Mutations in a minibinder against an Acinetobacter spore coat protein U/FanG domain

The target was a spore coat protein U/FanG domain-containing protein from Acinetobacter.

Target sequence: MRNFLVSSLILGSSLVALNTNAAGTDSTTFQVKITVNESCKFTNAQDVNFDAIDRSTGKQNTATGQLDITCTLGTPYKIALNGNGKMSNASNSGSTIAYNLFQDAQYSQAWDKSNTLANTGSGNSQALTVYAKLTGENNVEAGNYLDTVTATVTY

Starting binder sequence: MSERERRAELRAQHLGWYSRAQAKRQSLDRQIAELRAKGERSAEDERRDERLAAEASRIQRAIQESTRLYARLREGGTPEEFRRLIRIIEAGL

The predicted pose of the binder on its target:
């Protein structure tokens, strides 16, 4: 009966001490720098237009407008709205319709020069809805009624 | 932790919470606008409008308070103001 003992032969069993030195290395640094200042800019404003076929019941005398604003990311800002609180007839300035502006769909958070909307910049355009409600009697003479509202952002 | 690192952490926490709060507010506003654009509204529509508007208003108030606190904390602020802002962030939406 033949038994093969296979001796393991370690081929290339020389311990080669590789004395490889890198040629040396050197390194340095420099900075790439930019300064980004905080800023806000209104990019659009959509008018508040009440329905010309006004509902005399009062509850339906609402409308919306929109402000688009772009502020730098993380910048806290406030927006004040400054208007006269009434629209005047173009043909008879003594004929007026009172209104209020609000930050919310519940008409619970006034939006005016004293009651500001506080928000935080996203770095992108933000669409902010202006909620509006008539507050006076709507039994007035026919005509076009308007008021100019100034929106001012502080940051 | 250094003052610089603490400010960076606060900024990140505020921005993360604000992003979620704003996204939710915008979603609610869209639903409200769609509901109010209907010509005829059922009693169910009116109840849904009330619920959505109330939730949107609650979120707006939280955004107002958190933003004003964060603005104050950027200017130094107090430990109580810091804790108040963290409570808003941790309470969720």
């Amino acid at each position: 009966m033949r038994n093969f003992l296979v001796s393991s032969l370690i081929l290339g069993s020389s311990l080669v001490a590789l004395n490889t030195n890198a040629a040396g290395t050197d390194s340095t640094t420099f900075q790439v720098k930019i300064t980004v200042n905080e800023s806000c800019k209104f990019t659009n404003a959509q008018d508040v237009n009440f329905d010309a076929i006004d509902r005399s019941t009062g509850k339906q005398n609402t409308a919306t407008g929109q402000l688009d604003i772009t502020c730098t990311l993380g910048t806290p800002y406030k927006i004040a709205l400054n208007g006269n609180g009434k629209m005047s007839n173009a043909s008879n300035s003594g004929s007026t319709i009172a209104y209020n502006l609000f930050q919310d769909a519940q008409y619970s958070q006034a939006w005016d020069k004293s009651n500001t909307l506080a928000n935080t910049g996203s770095g992108n355009s933000q669409a902010l809805t202006v909620y509006a409600k008539l507050t006076g009697e709507n039994n007035v003479e026919a005509g076009n009624y308007l008021d100019t509202v100034t929106a001012t952002v502080t940051y | 932790m250094s003052e610089r690192e603490r400010r960076a952490e606060l900024r990140a926490q505020h921005l993360g919470w604000y992003s979620r709060a704003q996204a939710k507010r915008q979603s609610l506003d869209r639903q409200i606008a769609e509901l109010r654009a209907k010509g005829e509204r059922s009693a169910e529509d009116e109840r849904r409008d009330e619920r959505l508007a109330a939730e949107a208003s609650r979120i707006q108030r939280a955004i107002q308070e958190s933003t004003r606190l964060y603005a104050r904390l950027r200017e130094g602020g107090t430990p109580e103001e810091f804790r108040r802002l963290i409570r808003i962030i941790e309470a969720g939406l």

All structures and outcomes here were computed, and none was checked by experiment.

The first variant, A53H, was predicted to be strongly deleterious. In the parent, Ala53 on the binder's second helix packed against the target's loop residues Ala105 and Gln106. With histidine there, no reliable complex was obtained, probably because the ring needed more room than the loop allowed.

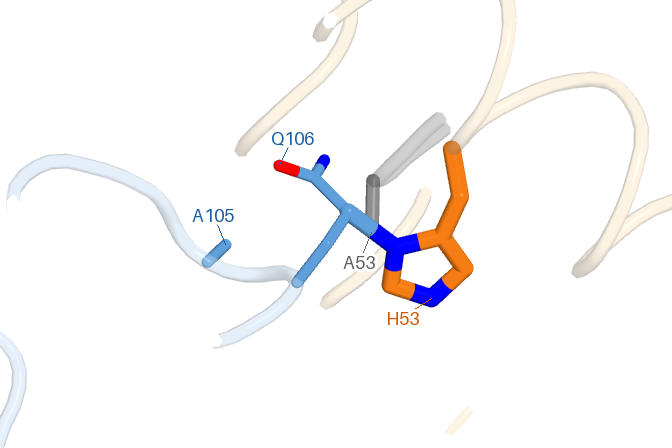
A53H beside target Ala105 and Gln106, with the old side chain gray, the new one orange and target residues blue. Throughout, dashed lines are the polar contacts of just the one model drawn; a bond that most other predictions lack is treated as absent in the text.

L15K with Q64E was also predicted to be highly deleterious. Binder Leu15 had only grazed the target, whereas Gln64 had hydrogen-bonded to target Gln103 and the backbone of Thr116 and Ala118. The variant's placement was uncertain. Glutamate lacks glutamine's hydrogen-bond donor, but either new charge could have been responsible.

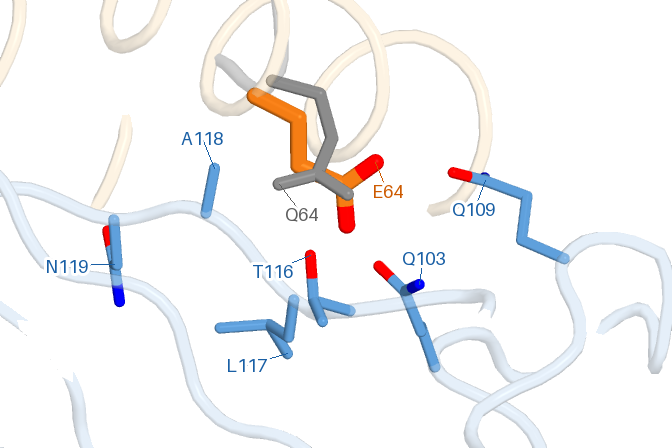
Q64E overlaid on the parent's pose, near target Gln103, Thr116, Leu117 and Ala118.

R11L, on the first helix, came out neutral in the prediction. The arginine's hydrogen bond to the backbone of target Leu73 disappeared, and leucine made no lasting contact. New bonds from binder Gln22 to target Asn119 and binder Arg74 to the target's Gly74 backbone may have compensated. The parent was kept.

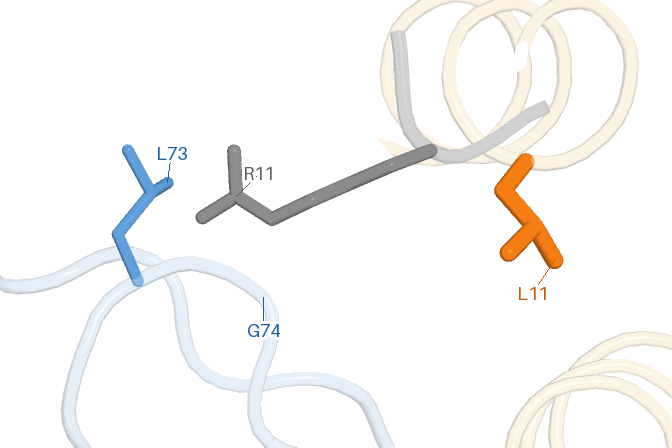
R11L near target Leu73 and Gly74.

Combining A53T and A71Y was predicted to be severely deleterious. Both alanines had lain against the target, Ala53 on its Ala105 and Gln106 and Ala71 on its Pro76, and the variant had no dependable binding mode. Crowding was a plausible cause, though it could not be assigned to one site.

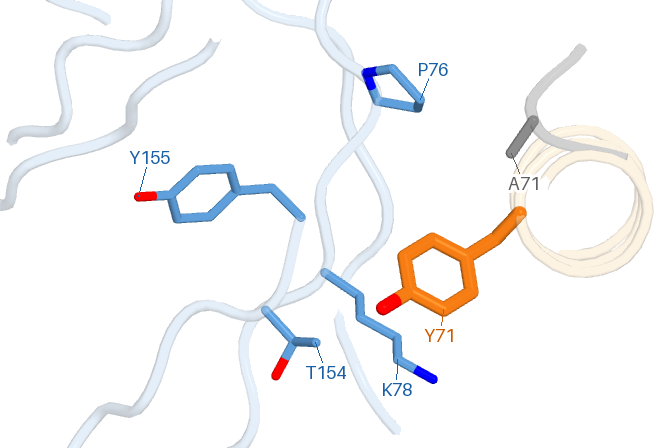
A71Y with target Pro76, Lys78, Thr154 and Tyr155.

For R68W with R74F, the prediction was again strongly deleterious. Binder Arg68 had bonded to the target's Thr116 backbone and rested on its Ala118, while Arg74 had formed a salt bridge with target Glu38 and lain against Pro76. Neither aromatic replacement held a steady contact, and binder Thr67 lost its bond to target Thr120. Hydrophobic bulk apparently could not replace these polar interactions.

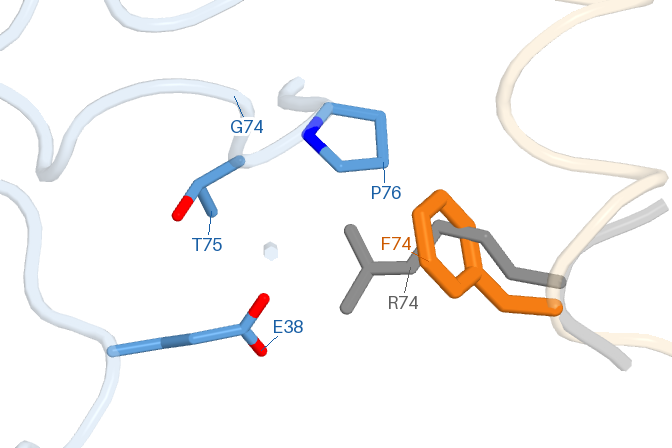
R74F near target Glu38, Gly74 and Pro76.

R11N with Q22N was predicted to be beneficial, and this variant became the parent. Both first-helix side chains were shortened, giving up hydrogen bonds to the target's Leu73 backbone and Gln126, respectively. Binder Ile63 gained packing against target Asn119, while binder Ala53 and Gln64 lost some contacts. These changes did not readily explain the gain, and neither mutation was tested alone.

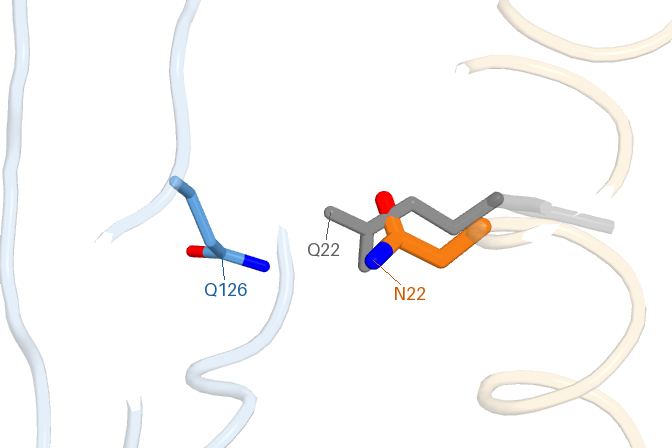
Q22N beside target Gln126.

On the new parent, L15T with Y70I was predicted to be deleterious. Both original residues had only brushed target Gly74. Threonine now grazed target Leu73, and isoleucine made no stable contact. Although binder His14 and Arg25 gained contacts, Arg68 lost its hold on the target's Thr116 backbone and Ala118, so the cost may have been indirect.

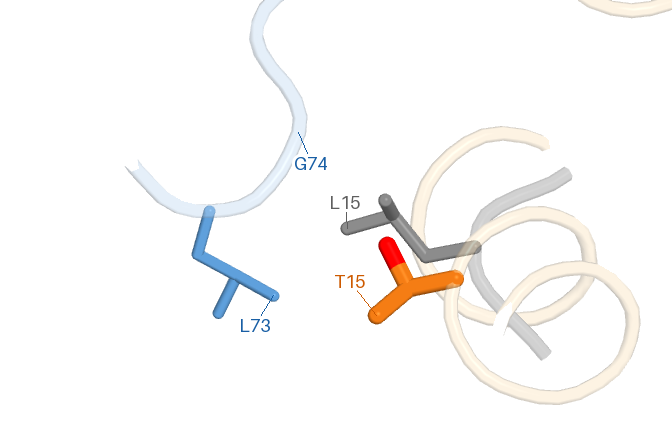
L15T near target Leu73 and Gly74.

The pair R68E and Y70R had a neutral predicted effect and was not retained. Binder Glu68 still packed against target Ala118 but lacked arginine's hydrogen bonds to Thr116, while the new Arg70 bonded to the target's Gly74 backbone. Either the changes offset each other or neither mattered much.

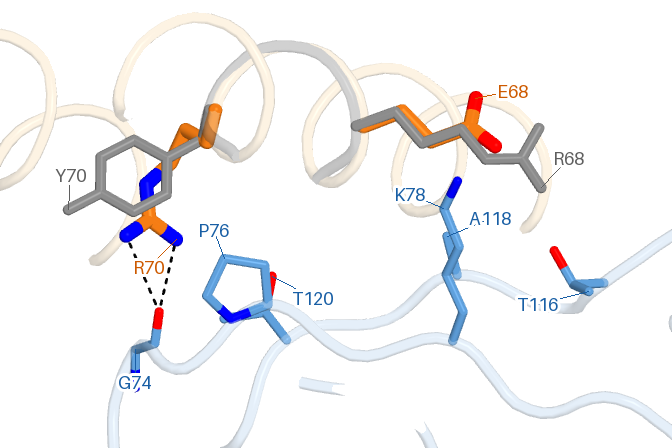
R68E and Y70R with target Gly74, Pro76, Thr116 and Ala118.

Y18R together with I63W was predicted to be highly deleterious. Binder Tyr18 had hydrogen-bonded to target Asn119, Gln126 and the Thr120 backbone, and binder Ile63 had packed against the same Asn119. The variant could not be placed with confidence. A new charge and a large ring may have been too much for that patch of strand.

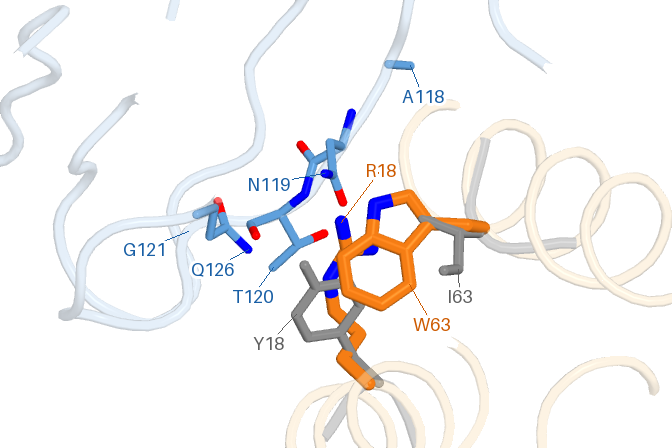
Y18R and I63W overlaid on the parent's pose, near target Asn119, Thr120 and Gln126.

A strongly deleterious prediction followed for R36E with E46Q. Binder Arg36 had hydrogen-bonded to the backbone of target Ala105, whereas binder Glu46 had no regular partner on the target. No convincing complex emerged. The charge reversal was the likelier cause, since glutamate cannot donate to a backbone carbonyl, but the pair did not establish this.

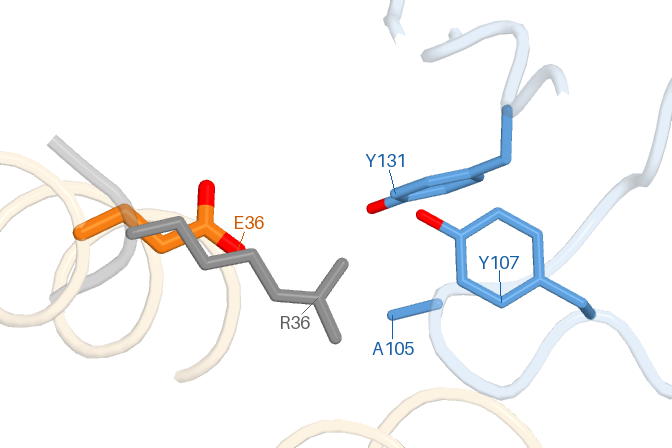
R36E superimposed on the parent's pose, with target Ala105, Tyr107 and Tyr131.

R68S was predicted to be neutral, leaving the parent unchanged. Serine lost the hydrogen bonds to target Thr116 and scarcely reached Ala118. This suggested that binder Arg68 contributed little despite its contacts, in keeping with the earlier variant that had glutamate there.

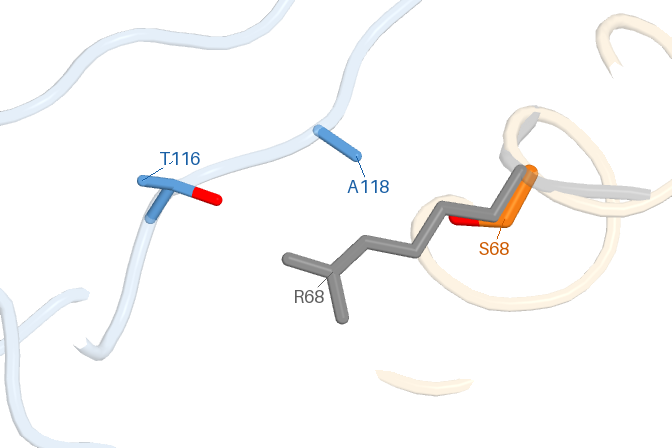
R68S beside target Thr116 and Ala118.

R36F with R68F was predicted to be severely deleterious. The mutations removed the binder's hydrogen-bond donors to target Ala105 and Thr116, and the complex was no longer reliably modelled. Because position 68 had tolerated serine, position 36 was the stronger suspect.

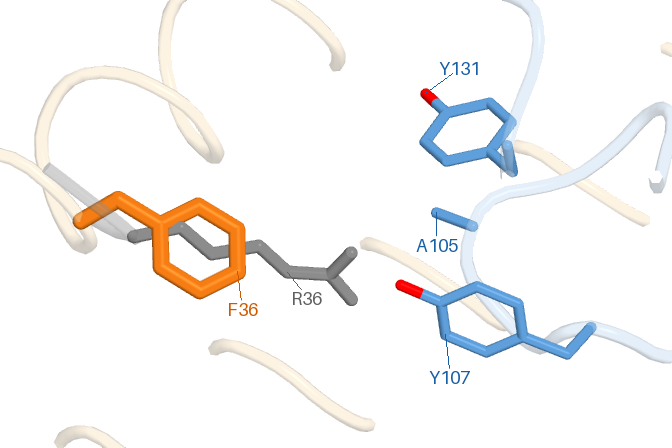
R36F from the double mutant, laid onto the parent's pose near target Ala105, Tyr107 and Tyr131.

R36F alone was likewise strongly deleterious in the prediction. It too had no well-defined placement, so this mutation was enough to account for the preceding result. Together with the glutamate variant, it implied that the target loop around Ala105 favored a long, positively charged hydrogen-bond donor.

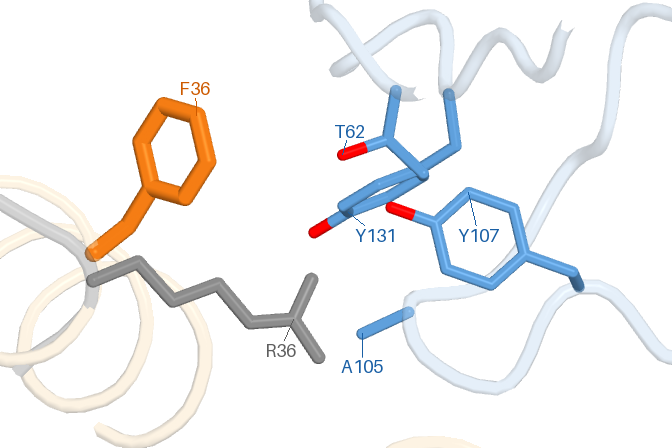
R36F alone, laid onto the parent's pose near target Thr62, Ala105, Tyr107 and Tyr131.

The single mutation Y18N was predicted to be beneficial and was carried forward. Asparagine kept a hydrogen bond to target Asn119 while giving up tyrosine's packing and its bonds to Thr120 and Gln126. Along the same helix, binder His14 gained a bond to target Thr120, Leu15 packed against target Gly74, and Asn22 bonded to target Asn119. A smaller polar residue may have let its neighbors settle against the strands.

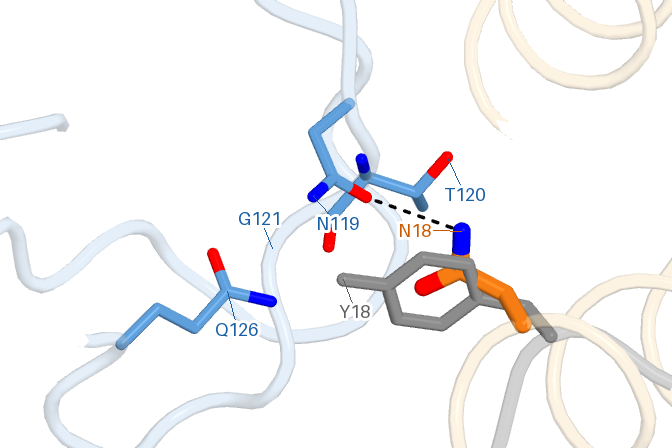
Y18N with target Asn119, Thr120, Gly121 and Gln126.

Against this parent, Q64S was predicted to be neutral and was not adopted. Serine kept the bond to the target's Ala118 backbone but lost those to Gln103 and Thr116, along with glutamine's packing. Binder Gln60 exchanged its bond to target Gln103 for packing against Leu117, perhaps partly filling the gap.

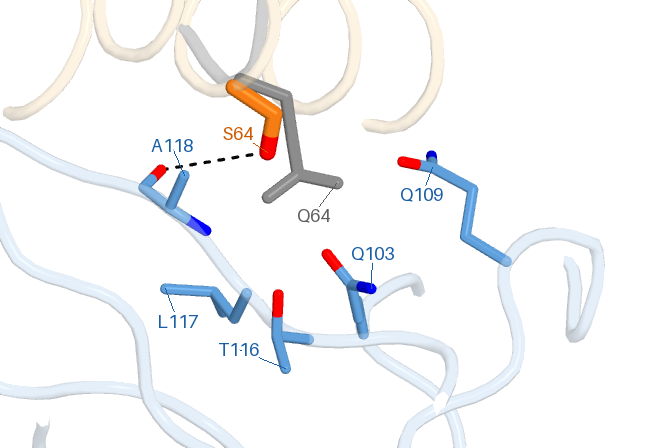
Q64S near target Gln103, Thr116, Leu117 and Ala118.

The prediction for T67G was also neutral, and threonine stayed. It had packed against target Pro76, Ala118 and Asn119 and bonded to Thr120, which glycine only skimmed. Farther away, binder Asp29 gained contacts with target Thr129 and Tyr131, and binder Ser57 bonded to the target's Gln106 backbone, possibly balancing the loss.

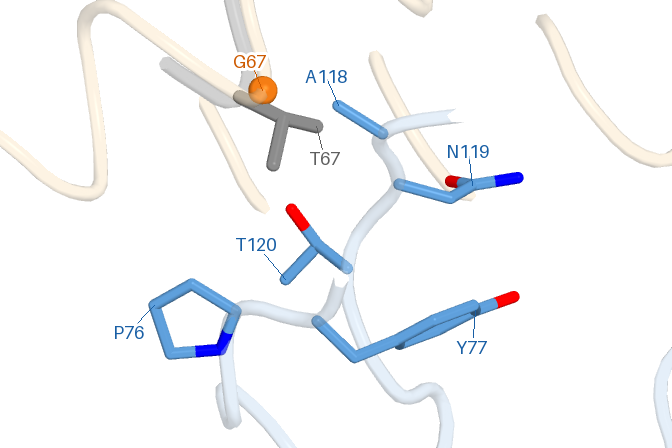
T67G with target Pro76, Ala118, Asn119 and Thr120.

The best design overall carried R11N, Y18N and Q22N. Its interface was modelled with confidence and predicted to be far better than that of the starting binder.

Final binder sequence: MSERERRAELNAQHLGWNSRANAKRQSLDRQIAELRAKGERSAEDERRDERLAAEASRIQRAIQESTRLYARLREGGTPEEFRRLIRIIEAGL

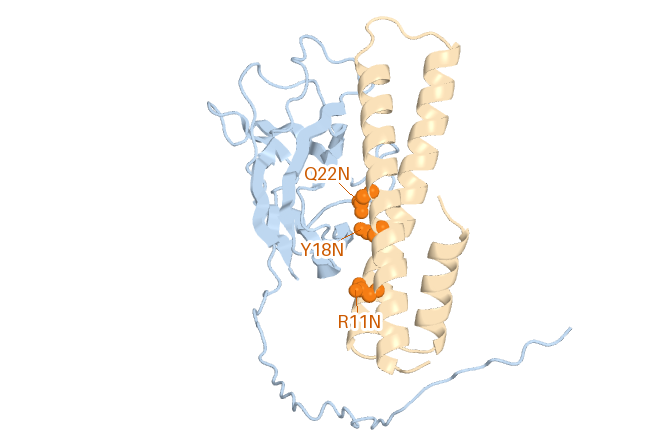
The final complex, with the target pale blue, the binder pale orange and the side chains of R11N, Y18N and Q22N as orange spheres.

The predictions favored a largely polar two-helix face fitted closely to the target. The clearest preferences lay at the target's Ala105 loop: arginine at binder position 36, which finally bonded to the target's Ala105 backbone and Tyr107, and a small alanine at binder position 53. Opposite target Asn119, they favored short, uncharged amides at binder positions 18 and 22, although only the benefit of Asn18 was isolated. Binder Arg25, Asp29, Ser57 and Gln60 supplied further hydrogen bonds but were never varied.

Binder positions 11, 64, 67 and 68 each gave up contacts at little predicted cost. The changes most clearly disfavored were phenylalanine at 36 and histidine at 53. Evidence from paired mutations also argued, less firmly, against glutamate at 36 or 64, lysine or threonine at 15, arginine at 18, large rings at 63 or 71, and removing the salt bridge from binder Arg74 to target Glu38.